Interviewer: The target is an Actinomycetes protein annotated as polyketide cyclase / dehydrase and lipid transport.

Target sequence: MRTVLLRMHVPARPAADVYRTLTDFARYPELSPAVRSVTVTEVDDVTSVSSWEVTFRAGILRWTEQDRFDRAAHTITFAQTEGDIPVFDGSWRCADVTGGSDVVFTARLDLGIPSLADALEPIAVRALVDNTVSIVTGLVGAVDVVDTEVGVLSGSAA

Starting minibinder: MSEEEKELIDDAKAVAKYFKGDDEIFKLYIKKLKKHAKNSDKLLEIFKKNPELAEAALKLLNQ

In silico complex, binder last:
């Protein structure tokens, strides 16, 4: 299992505006060639269920996730409930800073293929980071990637 | 059966489903399978139940 922390800076845009654009999942397929489709069903004012098709290597990963929206904290949390990625959960957080906004993306990722994890999961993490930067860049125009941290978690069941 | 062999057997369905046509990843899987899973009726049964995996393995062997 891998953990990802991606820190981005968005010049000249308030966190509330950046947060609002990040919630528009329907635009993501236009902004990343790897995102083939996304379908969103609103459950209530702060919860949606979204279904995703994303290319990875020669295949397509398909999953459904629950998304929770905290407009006051400018935070989105998500977790896979069904699909091809046994562990895929994380968060987006937007915060006002001098000169614009910071966007922090976090994720945990387990492809469920332990025999190939050391070969595949680094590639999957790179694809996730690249897709995420592409999406944010398309949504807000200019993004500085400040930091990328990748962790490895082996063998613990939860 | 070793823990590595069990992982490879358990992973077969996912490998067949997600990496059909990915020669690099599939070669790595087949190499590991050959190294750790030498004579297993369970491996044969997995190939019978996962024709895409069997097809891909035959394609790689006939290169």
């Amino acid at each position: 299992m891998r953990t990802v922390l991606l820190r981005m800076h968005v010049p000249a845009r308030p966190a509330a505006d950046v947060y609002r654009t990040l919630t528009d999942f329907a635009r993501y397929p236009e902004l990343s060639p790897a995102v083939r489709s996304v379908t969103v069903t609103e459950v209530d004012d702060v919860t949606s269920v979204s279904s995703w098709e994303v290319t990875f290597r020669a295949g397509i990963l398909r999953w459904t996730e629950q998304d929770r929206f905290d407009r006051a904290a400018h935070t989105i949390t998500f977790a896979q409930t069904e699909g091809d990625i046994p562990v895929f959960d994380g968060s987006w957080r937007c915060a006002d800073v001098t000169g614009g906004s910071d966007v922090v993306f976090t994720a945990r990722l387990d492809l469920g293929i332990p025999s190939l994890a050391d070969a595949l999961e680094p590639i999957a993490v790179r694809a996730l980071v690249d897709n995420t930067v592409s999406i944010v860049t398309g949504l807000v125009g200019a993004v500085d990637v400040v930091d990328t941290e990748v962790g490895v978690l082996s063998g613990s069941a939860a | 059966m070793s823990e590595e062999e069990k992982e490879l057997i358990d992973d077969a369905k996912a490998v067949a489903k997600y990496f059909k046509g990915d020669d690099e990843i599939f070669k790595l899987y087949i190499k590991k399978l050959k190294k750790h899973a030498k004579n297993s009726d369970k491996l044969l049964e997995i190939f019978k139940k996962n024709p895409e995996l069997a097809e891909a393995a035959l394609k790689l062997l006939n290169q």

Designer: All the structures and binding effects here come from computation rather than measurement.

Interviewer: Does p.Lys27Arg in the binder reduce binding to the target?

Designer: Yes, it is predicted to reduce it. Lys27, in the binder's second helix, makes no steady contact with the target, and arginine keeps its positive charge. Yet the variant cannot be placed on the target with confidence. The contacts don't explain this, and the starting design remains the parent sequence.

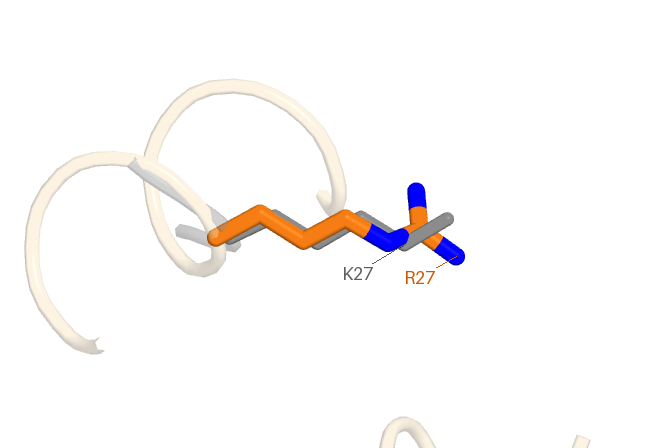
The p.Lys27Arg site, with the old side chain in gray and the new in orange; target residues, blue in these close-ups, are too distant to appear. Here and below, any dashes link polar atoms that lie close in one sampled model; some don't hold up in repeat predictions, and the text doesn't count them.

Interviewer: Is the binder worse than the parent sequence after p.Glu24Arg + p.Leu28Ile?

Designer: Yes, it is predicted to bind far worse, with no reliable bound structure. Both positions are in the second helix, where Glu24 forms a salt bridge with the target's Arg57 and Leu28 rests against its Leu116. Arginine would turn that attraction into repulsion, and isoleucine, branched close to the backbone, may fit less well. The charge reversal is the likelier cause, but the two aren't tested separately.

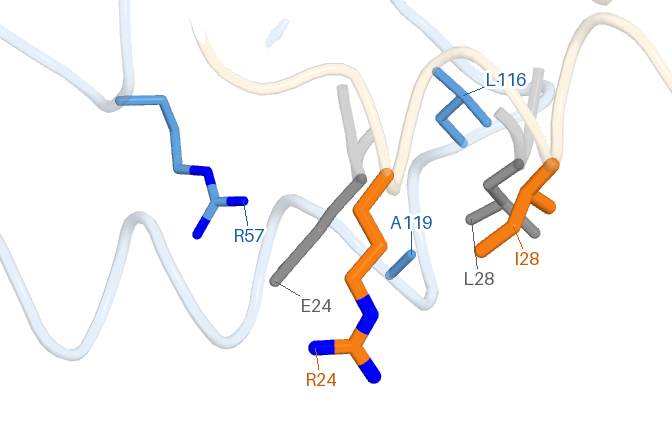
The p.Glu24Arg + p.Leu28Ile variant laid onto the parent's pose, beside target Arg57, Leu116 and Ala119.

Interviewer: Could p.Glu7Lys + p.Asp11Ala give the binder a tighter hold?

Designer: No, the expected hold is much looser, and the binding position becomes uncertain. These first-helix residues face a target loop. Glu7 touches its Pro114, while Asp11 lies against Ile113 and Pro114 and hydrogen-bonds to Ser115, including its backbone. Alanine's side chain cannot make those bonds, which may account for the loss, though the charge reversal at position 7 could contribute.

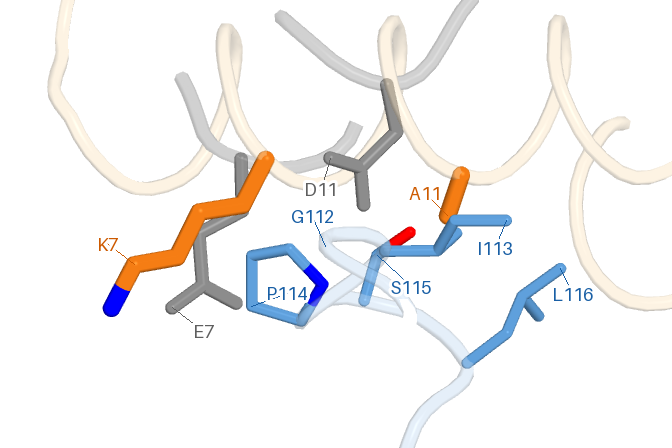
The p.Glu7Lys + p.Asp11Ala variant laid onto the parent's pose, along the target loop from Gly112 to Leu116.

Interviewer: Would you keep the p.Val15Asn variant or drop it?

Designer: Drop it; predicted binding suffers badly, and no trustworthy complex emerges. Val15, in the first helix, only grazes the target's Ile113 and Leu116, but both are hydrophobic. Asparagine would bring an amide into surroundings that offer it few hydrogen bonds, and it is also a poor helix former. Even a light contact seems to need the appropriate chemistry.

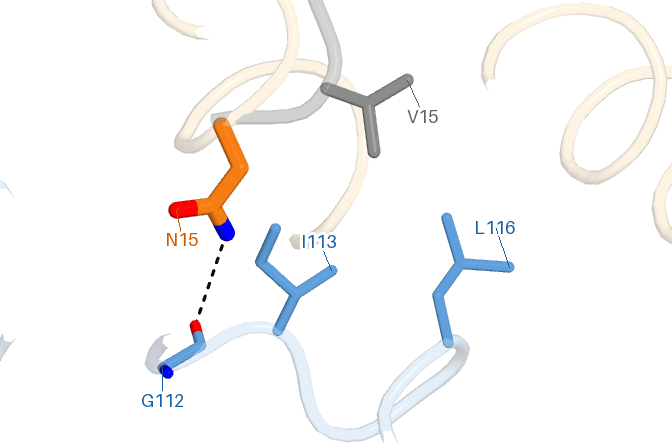
The p.Val15Asn substitution near target Gly112, Ile113 and Leu116.

Interviewer: Explain what p.Glu7Asp + p.Asp22Asn does to binding.

Designer: It greatly impairs predicted binding, leaving no dependable placement. Asp22, in the loop after the binder's first helix, sits against the target's Arg57 and Ala58 and forms a salt bridge with that arginine. Asparagine has a similar shape but lacks the charge. The other substitution shortens the side chain beside target Pro114. Losing the salt bridge is a plausible cause, though this pair can't establish it.

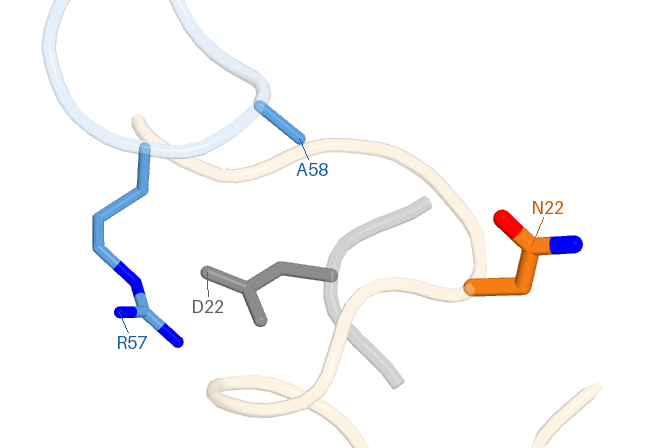
The p.Asp22Asn substitution laid onto the parent's pose, next to target Arg57 and Ala58.

Interviewer: Does p.Glu7Gln + p.Ala37Val reduce binding?

Designer: No, it increases it in the prediction, so this becomes the parent sequence. Where Glu7 touches only the target's Pro114, the neutral Gln7 also reaches Ser115, although the binder's Asp11 loses its contact with Pro114. Position 37 lies in a binder loop and has no steady target contact as either residue. The broader contact at position 7 may help, but an indirect effect of valine is also possible.

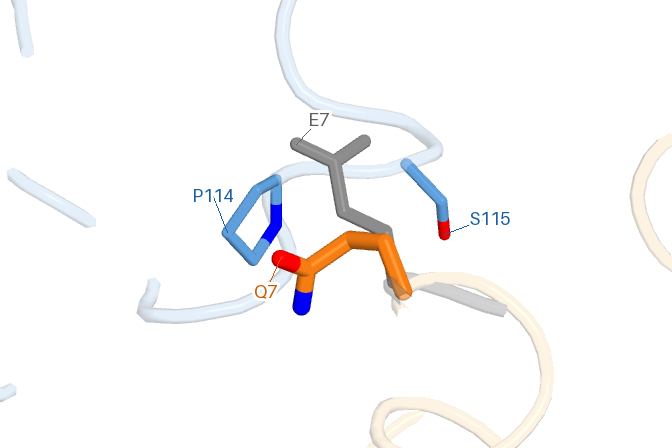
The p.Glu7Gln substitution beside target Pro114 and Ser115.

Interviewer: Is the binder worse after p.Leu8Glu + p.Gly21Ala + p.Asp22Glu?

Designer: Yes, far worse by prediction, and its position on the target is unresolved. Leu8, in the first helix, leans on target Ser115, and glutamate replaces that nonpolar surface with a charge. Gly21 just brushes target Ala58, and alanine may restrict the bend of the binder's loop. Glu22 keeps the charge that pairs with target Arg57 but extends it farther. Any of these could be responsible.

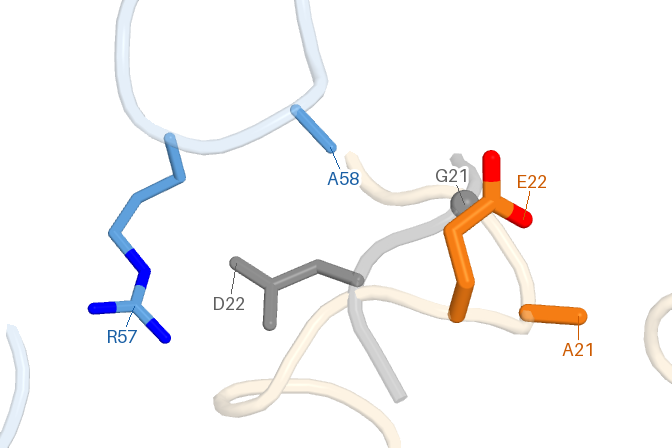
The p.Gly21Ala + p.Asp22Glu substitutions laid onto the parent's pose, near target Arg57 and Ala58.

Interviewer: Could p.Ala14Val + p.Leu28Met tighten the hold?

Designer: No, the modelled hold is looser. Val14, in the first helix, meets target Ile113 just as alanine does, so its extra bulk gains no new partner. Met28 contacts target Ala119 instead of Leu116, and the binder's Gln7 loses touch with Ser115. Both new side chains are hydrophobic, which suggests that shape matters too, though I can't say which substitution costs more.

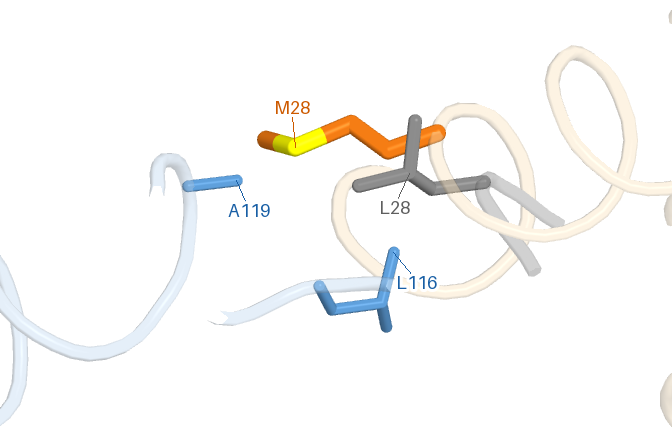
The p.Leu28Met substitution with target Leu116 and Ala119.

Interviewer: Would you keep or drop p.Gln7Asp?

Designer: Keep it; predicted binding improves greatly, making this the parent sequence. Asp7 touches the same target residues as glutamine, Pro114 and Ser115. Elsewhere, the binder's Asp11 regains Pro114 and its Tyr18 hydrogen-bonds to target Asp84, while its Val15 loses contact with Ile113. The shorter side chain may let the first helix settle more favorably. This also points toward p.Asp22Asn as the trouble in the earlier pair containing Asp7, although that variant lacks Val37.

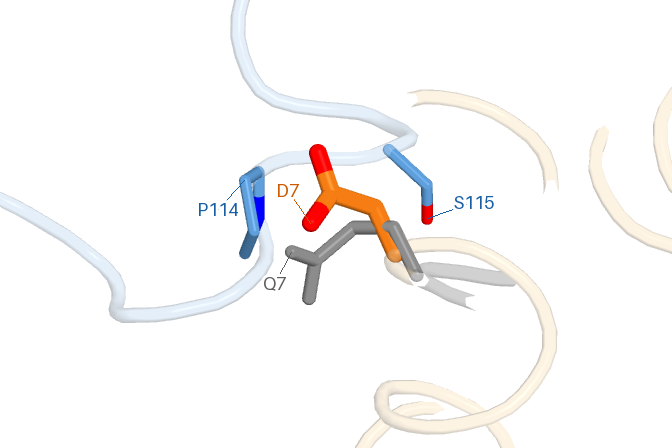
The p.Gln7Asp substitution against target Pro114 and Ser115.

Interviewer: Explain what p.Tyr18Leu + p.Glu55Lys + p.Leu61Ala does to binding.

Designer: It enhances computed binding, and all three carry forward into the parent sequence. At the end of the first helix, Leu18 still touches target Asp84 but cannot make tyrosine's hydrogen bond. The binder's neighboring Lys17 now forms a salt bridge with Asp84, which may more than compensate. Binder positions 55 and 61, in the fourth helix, have no steady target contact before or after. No single substitution can take the credit.

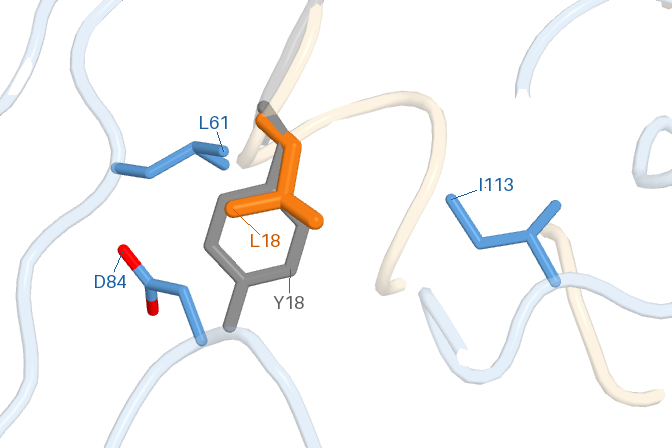
The p.Tyr18Leu substitution among target Leu61, Asp84 and Ile113.

Interviewer: Does p.Leu60Ile reduce binding?

Designer: No, predicted binding holds at about the same level. This fourth-helix position doesn't engage the target with either side chain, and the two are similar in size and hydrophobicity. The binder's Leu18 picks up a contact with the target's Leu61, without apparent benefit. The parent sequence keeps Leu60.

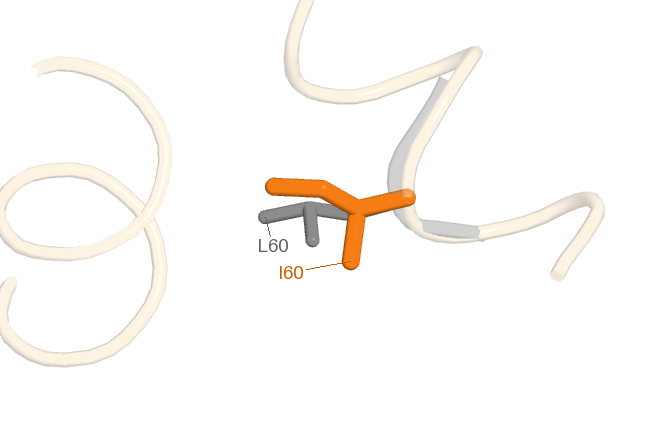
The p.Leu60Ile site, with no target residue near enough to be drawn.

Interviewer: Is the binder worse after p.Asp11Glu + p.Phe19Arg + p.Lys42Arg?

Designer: Yes, it is expected to bind far worse, and no convincing complex forms in the model. Glutamate lengthens the side chain that hydrogen-bonds to target Ser115, which could spoil the geometry. Phe19, in the first helix, nestles against the target's Phe56, Ile113 and Leu120, a hydrophobic patch poorly suited to arginine's charge. Lys42, in the third helix, has no steady target contact. The first two are the stronger suspects.

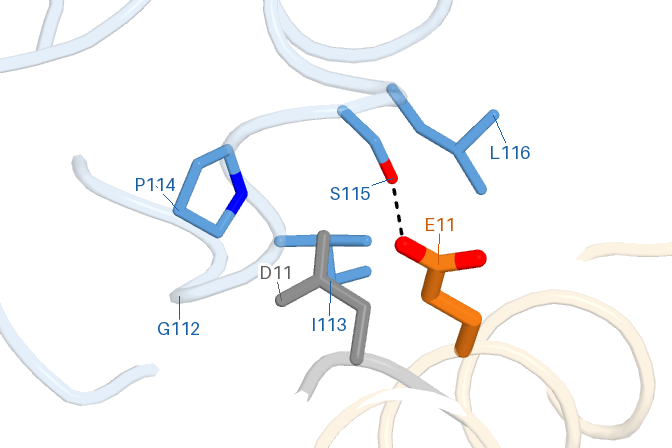
The p.Asp11Glu substitution beside the target loop from Gly112 to Leu116.

Interviewer: Could p.Ala14Ile + p.Leu18Val + p.Phe19Leu give a tighter hold?

Designer: No, the prediction is a much looser hold, with the placement in doubt. Isoleucine adds bulk beside target Ile113, valine shortens the reach toward Asp84, and leucine removes the aromatic ring from the patch around Phe56. Isoleucine and valine also favor a helix less than the residues they replace. All three remain nonpolar, so I suspect poorer fit or a less stable first helix.

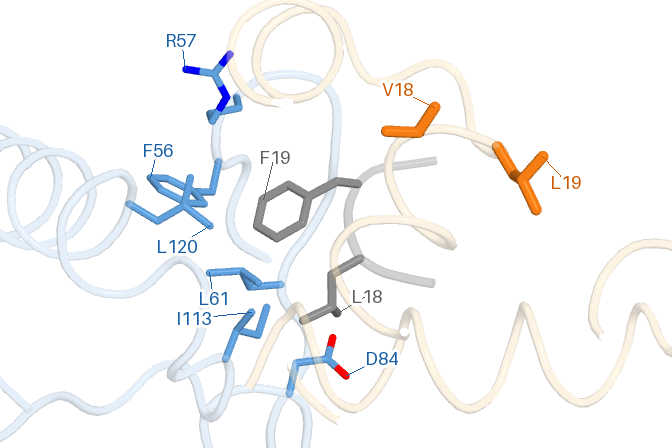
The p.Leu18Val + p.Phe19Leu substitutions laid onto the parent's pose, with target residues including Phe56, Asp84, Ile113 and Leu120.

Interviewer: Would you keep or drop p.Phe19Arg on its own?

Designer: Drop it; modelled binding suffers severely. Arg19 keeps none of phenylalanine's contacts with target Phe56, Ile113 and Leu120. The binder's Asp11 also loses Pro114, and its Leu18 loses Asp84. The ring therefore appears to anchor the helix as well as cover the patch. This substitution alone could explain the poor result of the earlier triple containing it, so the effect of Glu11 remains unknown.

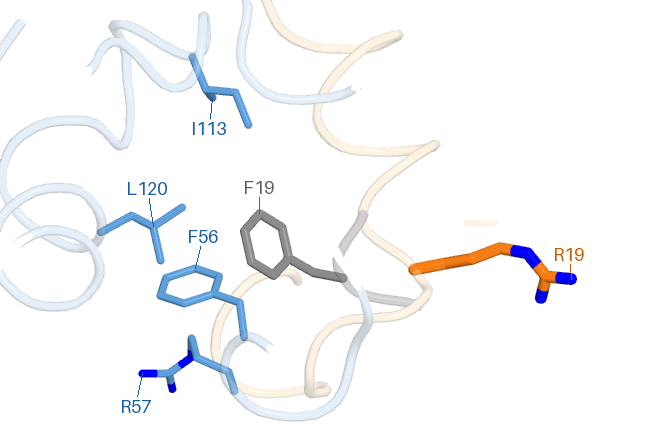
The p.Phe19Arg substitution near target Phe56, Arg57, Ile113 and Leu120.

Interviewer: Explain what p.Ala12Gly + p.Lys17Arg does to binding.

Designer: It sharply impairs predicted binding. Arg17 preserves the salt bridge to target Asp84, and position 12 has no steady target contact either way. However, the binder's Asp7 loses Pro114 and Ser115, and its Leu8 loses Ser115, while Val15 regains Ile113. Glycine's flexibility may loosen the early part of the first helix, though the larger arginine could also shift it.

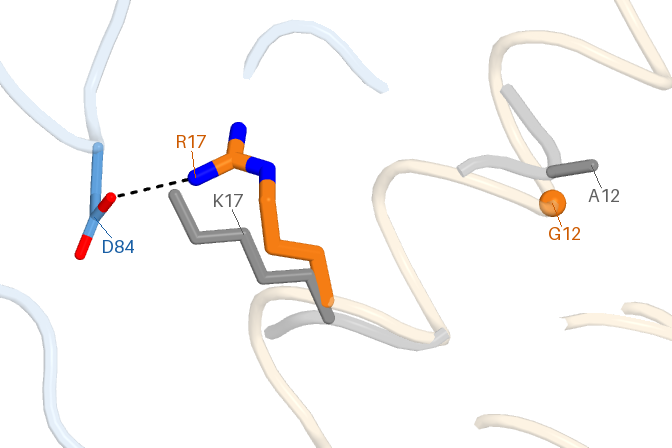
The p.Ala12Gly + p.Lys17Arg substitutions, with target Asp84.

Interviewer: Does p.Asp7Ala + p.Leu8Met reduce binding?

Designer: Yes, the prediction is that it does. Ala7 only skims target Pro114 and Ser115, where aspartate sits snugly, while Met8 keeps leucine's contact with Ser115. That points to position 7, without clearing methionine. The parent sequence stays as it is.

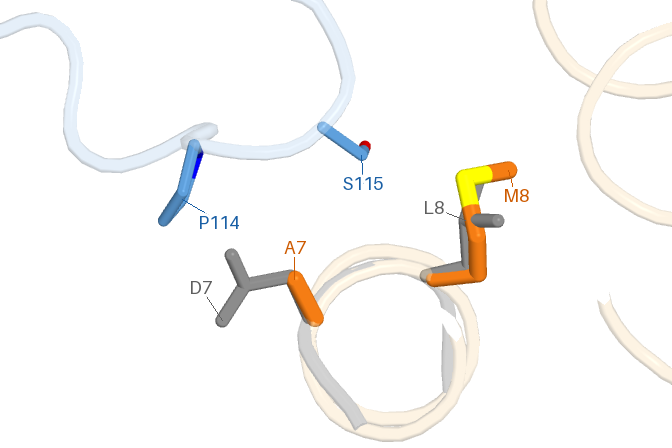
The p.Asp7Ala + p.Leu8Met substitutions beside target Pro114 and Ser115.

Interviewer: Which design comes out best overall?

Designer: The one carrying p.Glu7Asp + p.Tyr18Leu + p.Ala37Val + p.Glu55Lys + p.Leu61Ala relative to the start. It is predicted to bind far better than the starting design, with a confidently modelled interface.

Final sequence: MSEEEKDLIDDAKAVAKLFKGDDEIFKLYIKKLKKHVKNSDKLLEIFKKNPELAKAALKLANQ

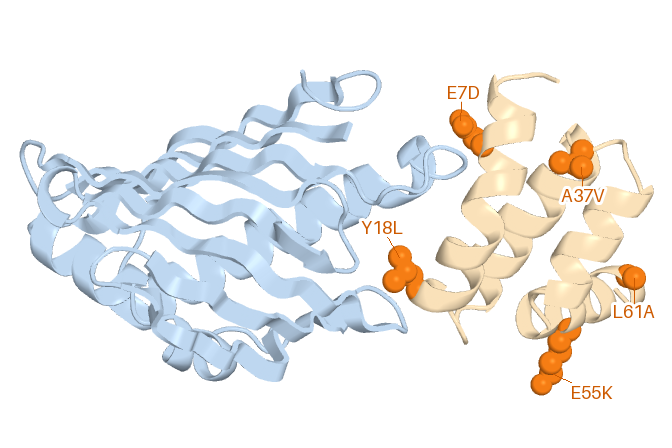
The whole final complex, with the target in pale blue, the binder in pale orange and the side chains that differ from the start as orange spheres.

Interviewer: What does this target want from a binder?

Designer: The predictions favor a hydrophobic center with well-placed charges around it, presented by the first two helices and their connecting loop. In the center, the binder's Phe19 covers target Phe56, Ile113 and Leu120. A small Ala14 meets Ile113, Ile25 meets Arg57 and Leu120, and Leu28 and Tyr29 meet Leu116, with a nonpolar Val15 close by.

Along the target's Pro114 and Ser115, they favor short aspartates at binder positions 7 and 11, supported by Leu8. Asp11 supplies hydrogen bonds to Ser115, and the binder's Lys32 adds one to that residue's backbone. The target's Arg57 pairs with acidic side chains at binder positions 22 and 24, and its Asp84 pairs with Lys17, next to Leu18.

The clearest things to avoid are arginine at binder position 19 and asparagine at 15, each very costly to predicted binding on its own. Arginine at 27 also fares worse, for no evident reason. With less certainty, because these changes come in combinations, the predictions disfavor removing the acids at 11, 22 or 24, enlarging Ala14, replacing Leu28, and putting glycine into the first helix.